# Side-chain replacements in an antibody Fv against a Cro/Cl family transcriptional regulator

The target was a Cro/Cl family transcriptional regulator (residues named without a prefix): MDRIPLSDFVSKNGQEETAALFGINQSAISKALSIGRKITVIVHSDGRIEAEEIKPFPSQVNKPREPV

The starting Fv (heavy chain H:, light chain L:, each numbered sequentially) was: VH: EVQLVQSGAEVKKPGSSVKVSCKASGYTFNFSIIHWVRQAPGQGLEWIGEIILMLDKINYNQKFKDRATLTVDKSTSTAYMELSSLRSEDTAVYYCARLRYDPLTGSLENIWGQGTLVTVSS VL: DIQMTQSPSSVSASVGDRVTITCKASQGIGKNLAWYQQKPGKSPKLLIYAASNLQSGVPSRFSDSGSGTDFTLTISSLQPEDFATYFCQQLYSDTSTFGGGTKVEIK

The predicted pose of the binder on its target:
């Protein structure tokens, strides 16, 4: 099992090709990279490919949002 | 139709090298893992190593690390396995295999070449 | 390296028999196991990947169970085309390994 940031995976394989691999639009890949989503591509030794995203917990954004 | 076509059988002397090729017809190797496996006469399967093309990464069985070299020519969709310092115990059928995941169907493509007999005569 | 111990080394069986082949890993591999069928003079063919996922086109009489270290391939009702040698492969570590194989022969 190998883990690689989406940015590095795209750099090696191309944006359009990566989008096709995941069955999504190239613009979705471009947007995810531009806004800095923490996406990791997982390559399994049997050839299976997955992606996962790490999001902040709790789900508070930097911009002022009045929780309380 | 996707096929892996391997180079022909070879007869080698001890101490020499062999380079086996594995060509994918009609396909690029992108998003593929290429495995190399051998089988001595009447014996089981022995993993030699792999190239993970989407990561530009090569993993070797430690037994072969000093003698085996795996390469790929992406422009010709051809993978190569070179084994040096041949011995009689290296006599085997050598296979290449391509593993590729299809995310649209959720299926795993697992395609093997026809095998290449390498005979090392003492 | 992770050693894969496969048993039995051979089995004699008749058409219609239930055949069970076991594979034991020297350390935990989760579900990172594949099963292959090989007929004489032919390349191996993938049957099951990631322990329990039946490859497209493989008959449903083939099944797998297990996780961690102990894995079982089962052929629920042996057919004439199932007489072959079967191999397990761990795909957990950077250095993959195969079991020793199990030859299924006509009784």
């Amino acid at each position: 099992m190998d883990r690689i940031p989406l940015s590095d995976f795209v750099s090696k394989n191309g944006q359009e090709e990566t989008a096709a691999l995941f069955g999504i639009n190239q613009s979705a890949i471009s947007k995810a990279l531009s806004i800095g989503r923490k996406i990791t591509v997982i390559v399994h030794s049997d050839g299976r490919i997955e992606a996962e995203e790490i999001k902040p917990f709790p789900s508070q954004v930097n911009k002022p949002r009045e929780p309380v | 139709e996707v096929q892996l076509v391997q180079s022909g059988a070879e007869v080698k002397k001890p101490g020499s090298s062999v380079k086996v090729s594995c060509k994918a017809s009609g396909y690029t190797f992108n998003f593929s893992i290429i495995h190399w496996v051998r089988q001595a006469p009447g014996q089981g399967l022995e993993w030699i190593g792999e190239i993970i093309l989407m990561l530009d990464k090569i993993n070797y069985n430690q037994k072969f690390k000093d003698r085996a070299t795996l390469t790929v020519d992406k422009s010709t969709s051809t993978a190569y396995m070179e084994l040096s310092s041949l011995r009689s115990e290296d006599t085997a059928v050598y296979y290449c295999a391509r593993l590729r995941y299809d995310p649209l169907t959720g299926s795993l493509e697992n395609i093997w070449g026809q095998g290449t007999l390498v005979t090392v005569s003492s | 390296d992770i050693q894969m111990t496969q048993s039995p080394s051979s089995v004699s069986a008749s058409v219609g028999d239930r055949v069970t082949i076991t594979c034991k890993a020297s350390q935990g591999i989760g579900k990172n196991l594949a099963w292959y069928q090989q007929k004489p003079g032919k390349s191996p063919k993938l049957l099951i990947y990631a322990a329990s996922n039946l490859q497209s086109g493989v008959p449903s009489r083939f099944s797998d169970s297990g996780s961690g270290t102990d894995f079982t391939l089962t052929i629920s009702s042996l057919q004439p085309e199932d007489f072959a040698t079967y191999f397990c492969q761990q795909l957990y570590s950077d250095t993959s390994t195969f079991g020793g194989g199990t030859k299924v022969e006509i009784k």

Nothing was measured in a laboratory, so every structure was a prediction and every effect was judged from the computed interface.

Variant 1. The replacement H:I33R, in CDR-H1, left computed binding about the same. H:Ile33 had rested against the target's loop residue Ser45, and arginine kept that contact while adding a hydrogen bond to the backbone of His44. In the light chain, L:Tyr92 gained a backbone hydrogen bond to Ser45, and L:Leu91 lost its packing there. The rearrangement brought no net advantage, and the starting design remained the incumbent, or best design so far.

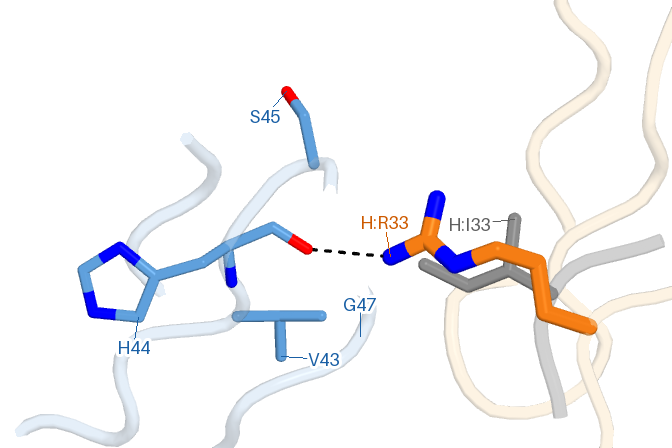
H:I33R is shown with the old side chain in gray, the new one in orange, and target residues Val43, His44, Ser45 and Gly47 in blue. Throughout, dashed lines are the polar contacts of just the one model drawn; only those that persist from model to model count as bonds in the text.

Variant 2. With H:M54I, in CDR-H2, computed binding went down sharply. H:Met54 had nestled among the hydrophobic side chains of Phe9, Val43 and Ile49, with its backbone hydrogen-bonded to Asn13. The variant could not be placed reliably on the target, so its contacts were unknown. Isoleucine is also hydrophobic, but is shorter and branches beside the backbone, which suggested that the site needed methionine's reach or flexibility.

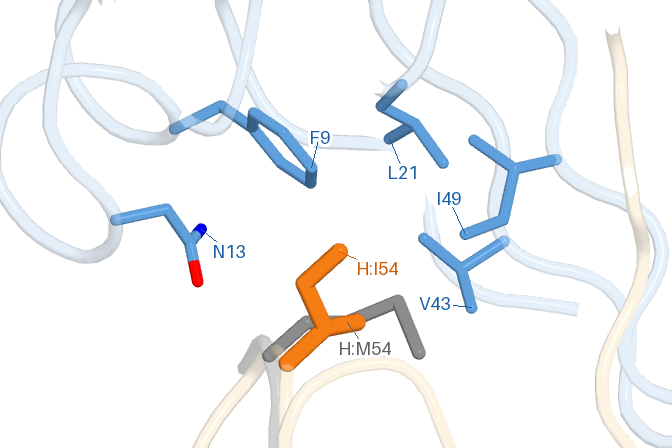
H:M54I is shown with target residues Phe9, Asn13, Leu21, Val43 and Ile49.

Variant 3. H:L108K, in CDR-H3, made no appreciable difference to computed binding. Leucine had lain against Gly47, whereas lysine only grazed Asp46 and formed no salt bridge despite their opposite charges. L:Tyr92 again gained a backbone hydrogen bond to Ser45, while H:Ile33 lost its packing against that residue. The replacement was not kept.

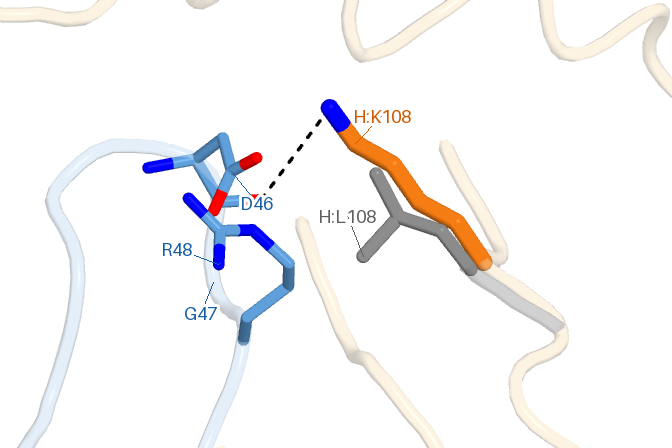
H:L108K appears beside target residues Asp46, Gly47 and Arg48.

Variant 4. After H:L104A, also in CDR-H3, computed binding held steady. H:Leu104 had merely brushed Gly23, and alanine made no consistent contact with the target. The packing of H:Ile33 against Ser45 disappeared too. Neither contact seemed to contribute much in this design, and the incumbent stood.

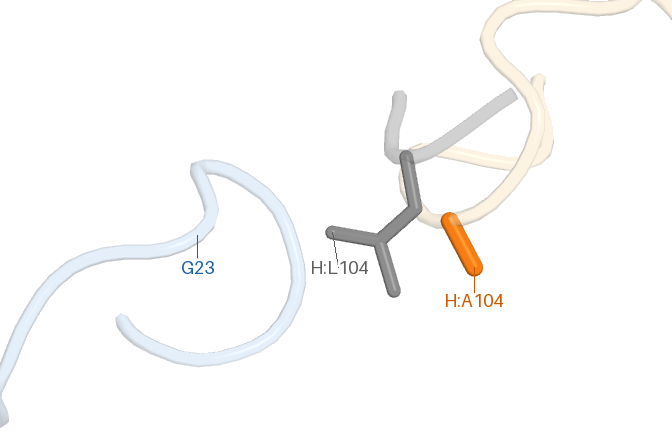
H:L104A is drawn with target residue Gly23.

Variant 5. The CDR-H2 replacement H:K57N sent computed binding down. H:Lys57 had formed a salt bridge with Asp2, on a strand of the target. The variant gave no dependable binding geometry, but a short, neutral asparagine cannot supply that charge pair, making its loss the likely cause. Lysine was retained.

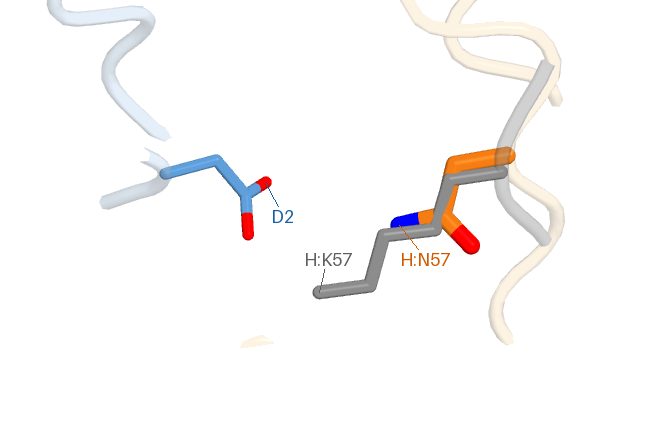
H:K57N is shown near target residue Asp2.

Variant 6. With H:M54V, computed binding went down. The model could not settle on an arrangement to compare with methionine's fit against Phe9, Val43 and Ile49. Valine, like isoleucine, is branched and shorter than methionine, so the result supported the inference that hydrophobicity alone was insufficient here. Methionine stayed.

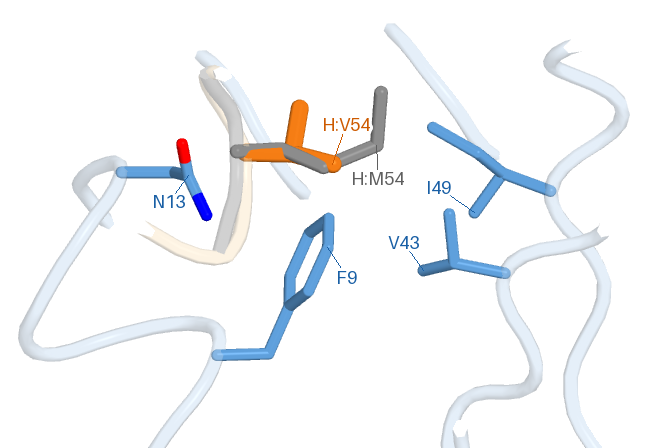
H:M54V appears with target residues Phe9, Asn13, Val43 and Ile49.

Variant 7. When H:P103V was made in CDR-H3, computed binding went up by a wide margin. Proline had leaned on Leu21, in a target helix. Valine kept that contact and also reached Phe22 and the strand residue Ile49, although H:Ile33 lost its packing against Ser45. Fuller coverage of this hydrophobic patch probably explained the gain, and release from proline's backbone constraint may have helped the loop fit. This variant became the incumbent.

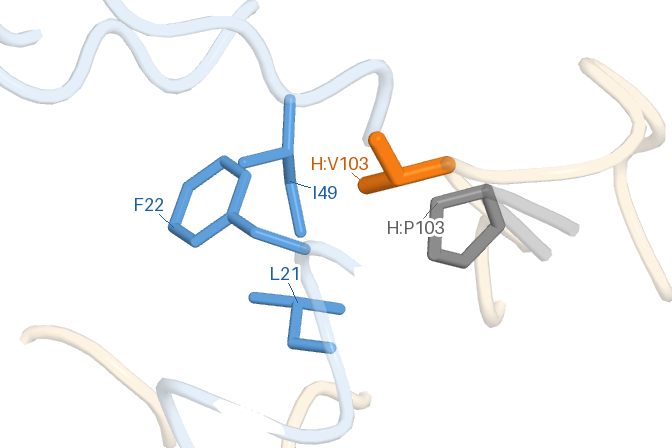
H:P103V is shown with target residues Leu21, Phe22 and Ile49.

Variant 8. H:L99I, added to CDR-H3 of the new incumbent, made computed binding go up. In that background leucine had only skimmed Asp46, and isoleucine lightly touched both Asp46 and Gly47. Such marginal contacts did not explain the improvement. The replacement was carried forward with H:P103V.

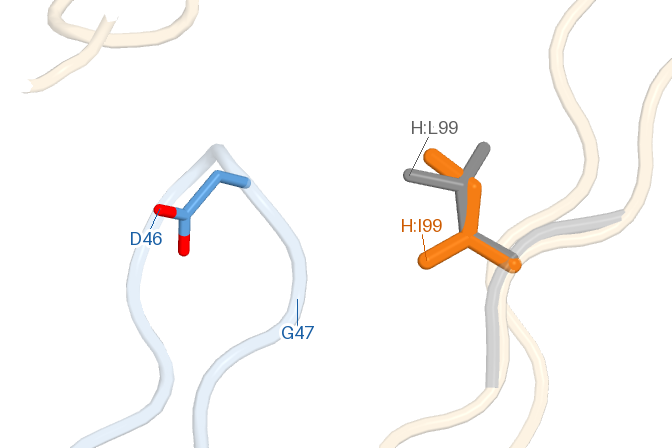
H:L99I is drawn beside target residues Asp46 and Gly47.

Variant 9. H:M54N drove computed binding far down and was discarded. In the incumbent, methionine still lay among Phe9, Val43 and Ile49 and kept its backbone hydrogen bond to Asn13. No trustworthy placement emerged for the variant. Asparagine is both shorter and polar, so it presumably could neither fill the space nor suit its nonpolar lining.

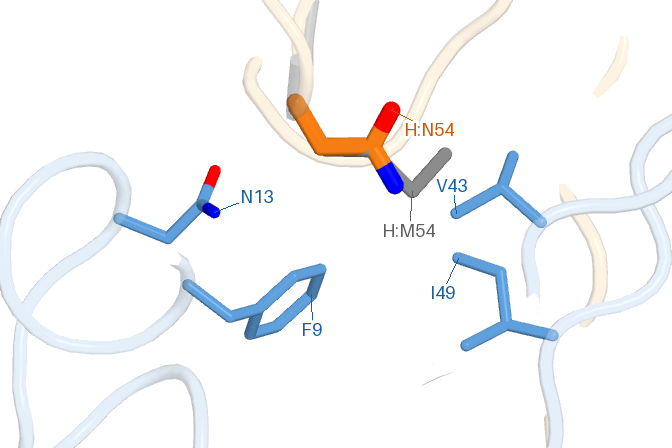
H:M54N is shown with target residues Phe9, Asn13, Val43 and Ile49.

Variant 10. With L:S93D, in CDR-L3, computed binding was essentially unchanged. Serine and aspartate each made only glancing contact with Ser45. The position appeared peripheral enough to accept a negative charge without benefit or penalty, and the incumbent kept its serine.

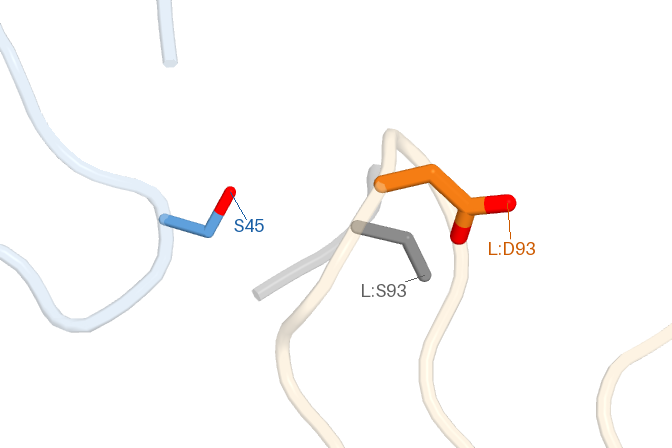
L:S93D appears beside target residue Ser45.

Variant 11. Following H:V103I, computed binding went down. Isoleucine met Leu21, Phe22 and Ile49 just as valine had, so the contact partners did not account for the loss. Its extra carbon may have crowded a patch that valine already fitted closely. Valine, favored by the predictions over both proline and isoleucine, remained in place.

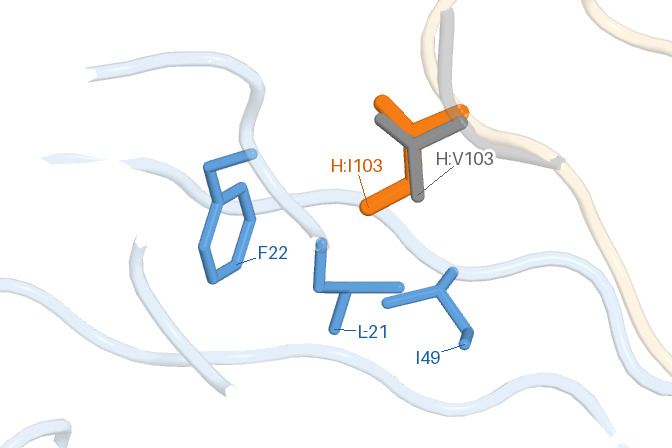
H:V103I is drawn with target residues Leu21, Phe22 and Ile49.

Variant 12. H:L108H brought computed binding down and was not adopted. The incumbent's leucine had loosely bordered Asp46, Gly47 and Arg48, whereas histidine formed a hydrogen bond to the backbone of Asp46. These contacts offered no clear explanation. Lysine had been tolerated here, albeit in the starting design, so the rigid ring may have mattered more than polarity.

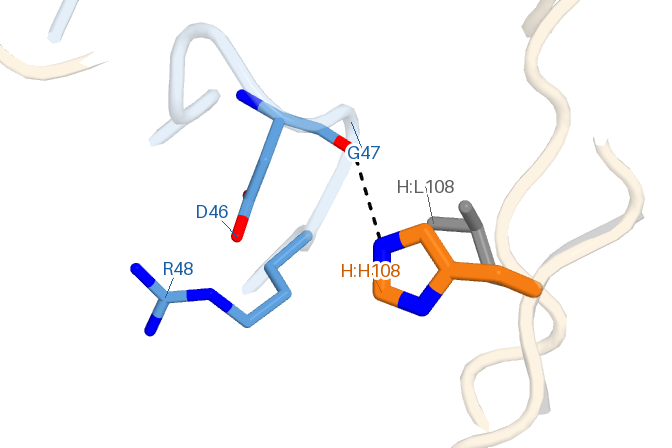
H:L108H is shown beside target residues Asp46, Gly47 and Arg48.

Variant 13. With H:K57S, computed binding went down steeply. Lysine had both lain against Asp2 and formed a salt bridge with it, while serine offered only a hydrogen bond. New packing between L:Ala50 and Arg48 did not compensate. Together with H:K57N, this suggested that Asp2 was better matched by a long, positively charged side chain than by a short, neutral one. The incumbent was unchanged.

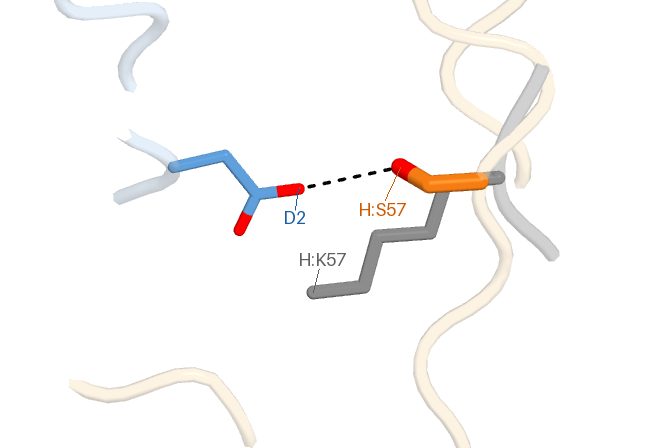
H:K57S appears with target residue Asp2.

Variant 14. The replacement H:L55N, in CDR-H2, sent computed binding a long way down. Leucine had fitted against the strand residues Asp2, Ile4 and Val43. Asparagine still touched Ile4 and made a hydrogen bond to Asp2, but no longer reached Val43. The new bond probably could not repay the lost hydrophobic packing and the cost of stripping water from an amide. Leucine was kept.

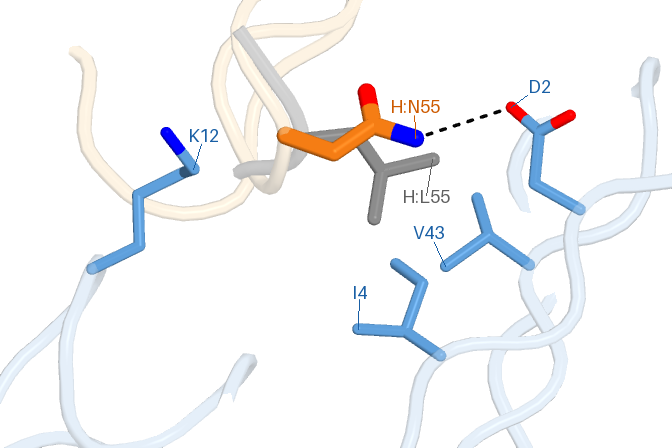
H:L55N is drawn with target residues Asp2, Ile4, Lys12 and Val43.

Variant 15. H:N30H, in CDR-H1, left computed binding roughly level. Asparagine had scarcely reached Asn13, while histidine hydrogen-bonded to that residue's backbone and rested against Glu17. Why the added contacts brought no gain was unclear, and the incumbent stood.

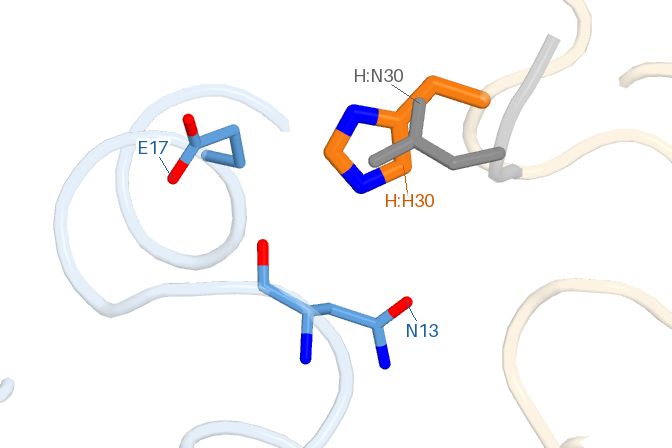
H:N30H is shown with target residues Asn13 and Glu17.

The best design overall was variant 8, carrying H:L99I and H:P103V: VH: EVQLVQSGAEVKKPGSSVKVSCKASGYTFNFSIIHWVRQAPGQGLEWIGEIILMLDKINYNQKFKDRATLTVDKSTSTAYMELSSLRSEDTAVYYCARIRYDVLTGSLENIWGQGTLVTVSS VL: DIQMTQSPSSVSASVGDRVTITCKASQGIGKNLAWYQQKPGKSPKLLIYAASNLQSGVPSRFSDSGSGTDFTLTISSLQPEDFATYFCQQLYSDTSTFGGGTKVEIK

Its computed binding was far above that of the starting design, although its interface was predicted with only moderate confidence.

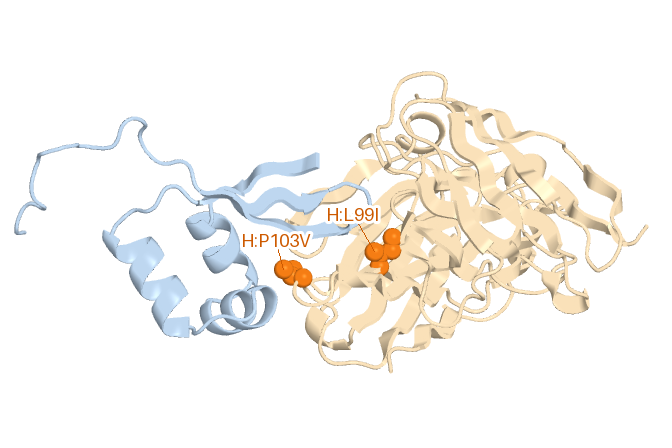
The whole final complex is shown with the target in pale blue, the binder in pale orange, and the side chains introduced by H:L99I and H:P103V as orange spheres.

Against this target, the predictions favored closely fitted hydrophobic side chains beside a charge pair. CDR-H2 did best with a long, flexible methionine at H:54 for Phe9, Val43 and Ile49, a nonpolar leucine at H:55 for Ile4 and Val43, and a positive lysine at H:57 for Asp2. In CDR-H3, a compact valine at H:103 best suited Leu21, Phe22 and Ile49, and isoleucine was preferred to leucine at H:99 for reasons the contacts left open.

Other parts of the modelled interface were never varied, so their preferences remained unknown. H:Phe31 lay against the helical residues Phe9, Asn13, Glu17 and Leu21, H:Asp56 formed a salt bridge with Lys12, and H:Tyr101 covered Gly47 through Ile49. L:Leu91 and L:Tyr92 met the loop around Ser45.

The predictions were indifferent to the replacements tried at H:30, H:33, H:104 and L:93, even where these added hydrogen bonds. They favored avoiding shorter side chains at H:54, whether branched or polar, as well as a polar amide at H:55, short neutral residues at H:57, proline or the bulkier isoleucine at H:103, and histidine at H:108.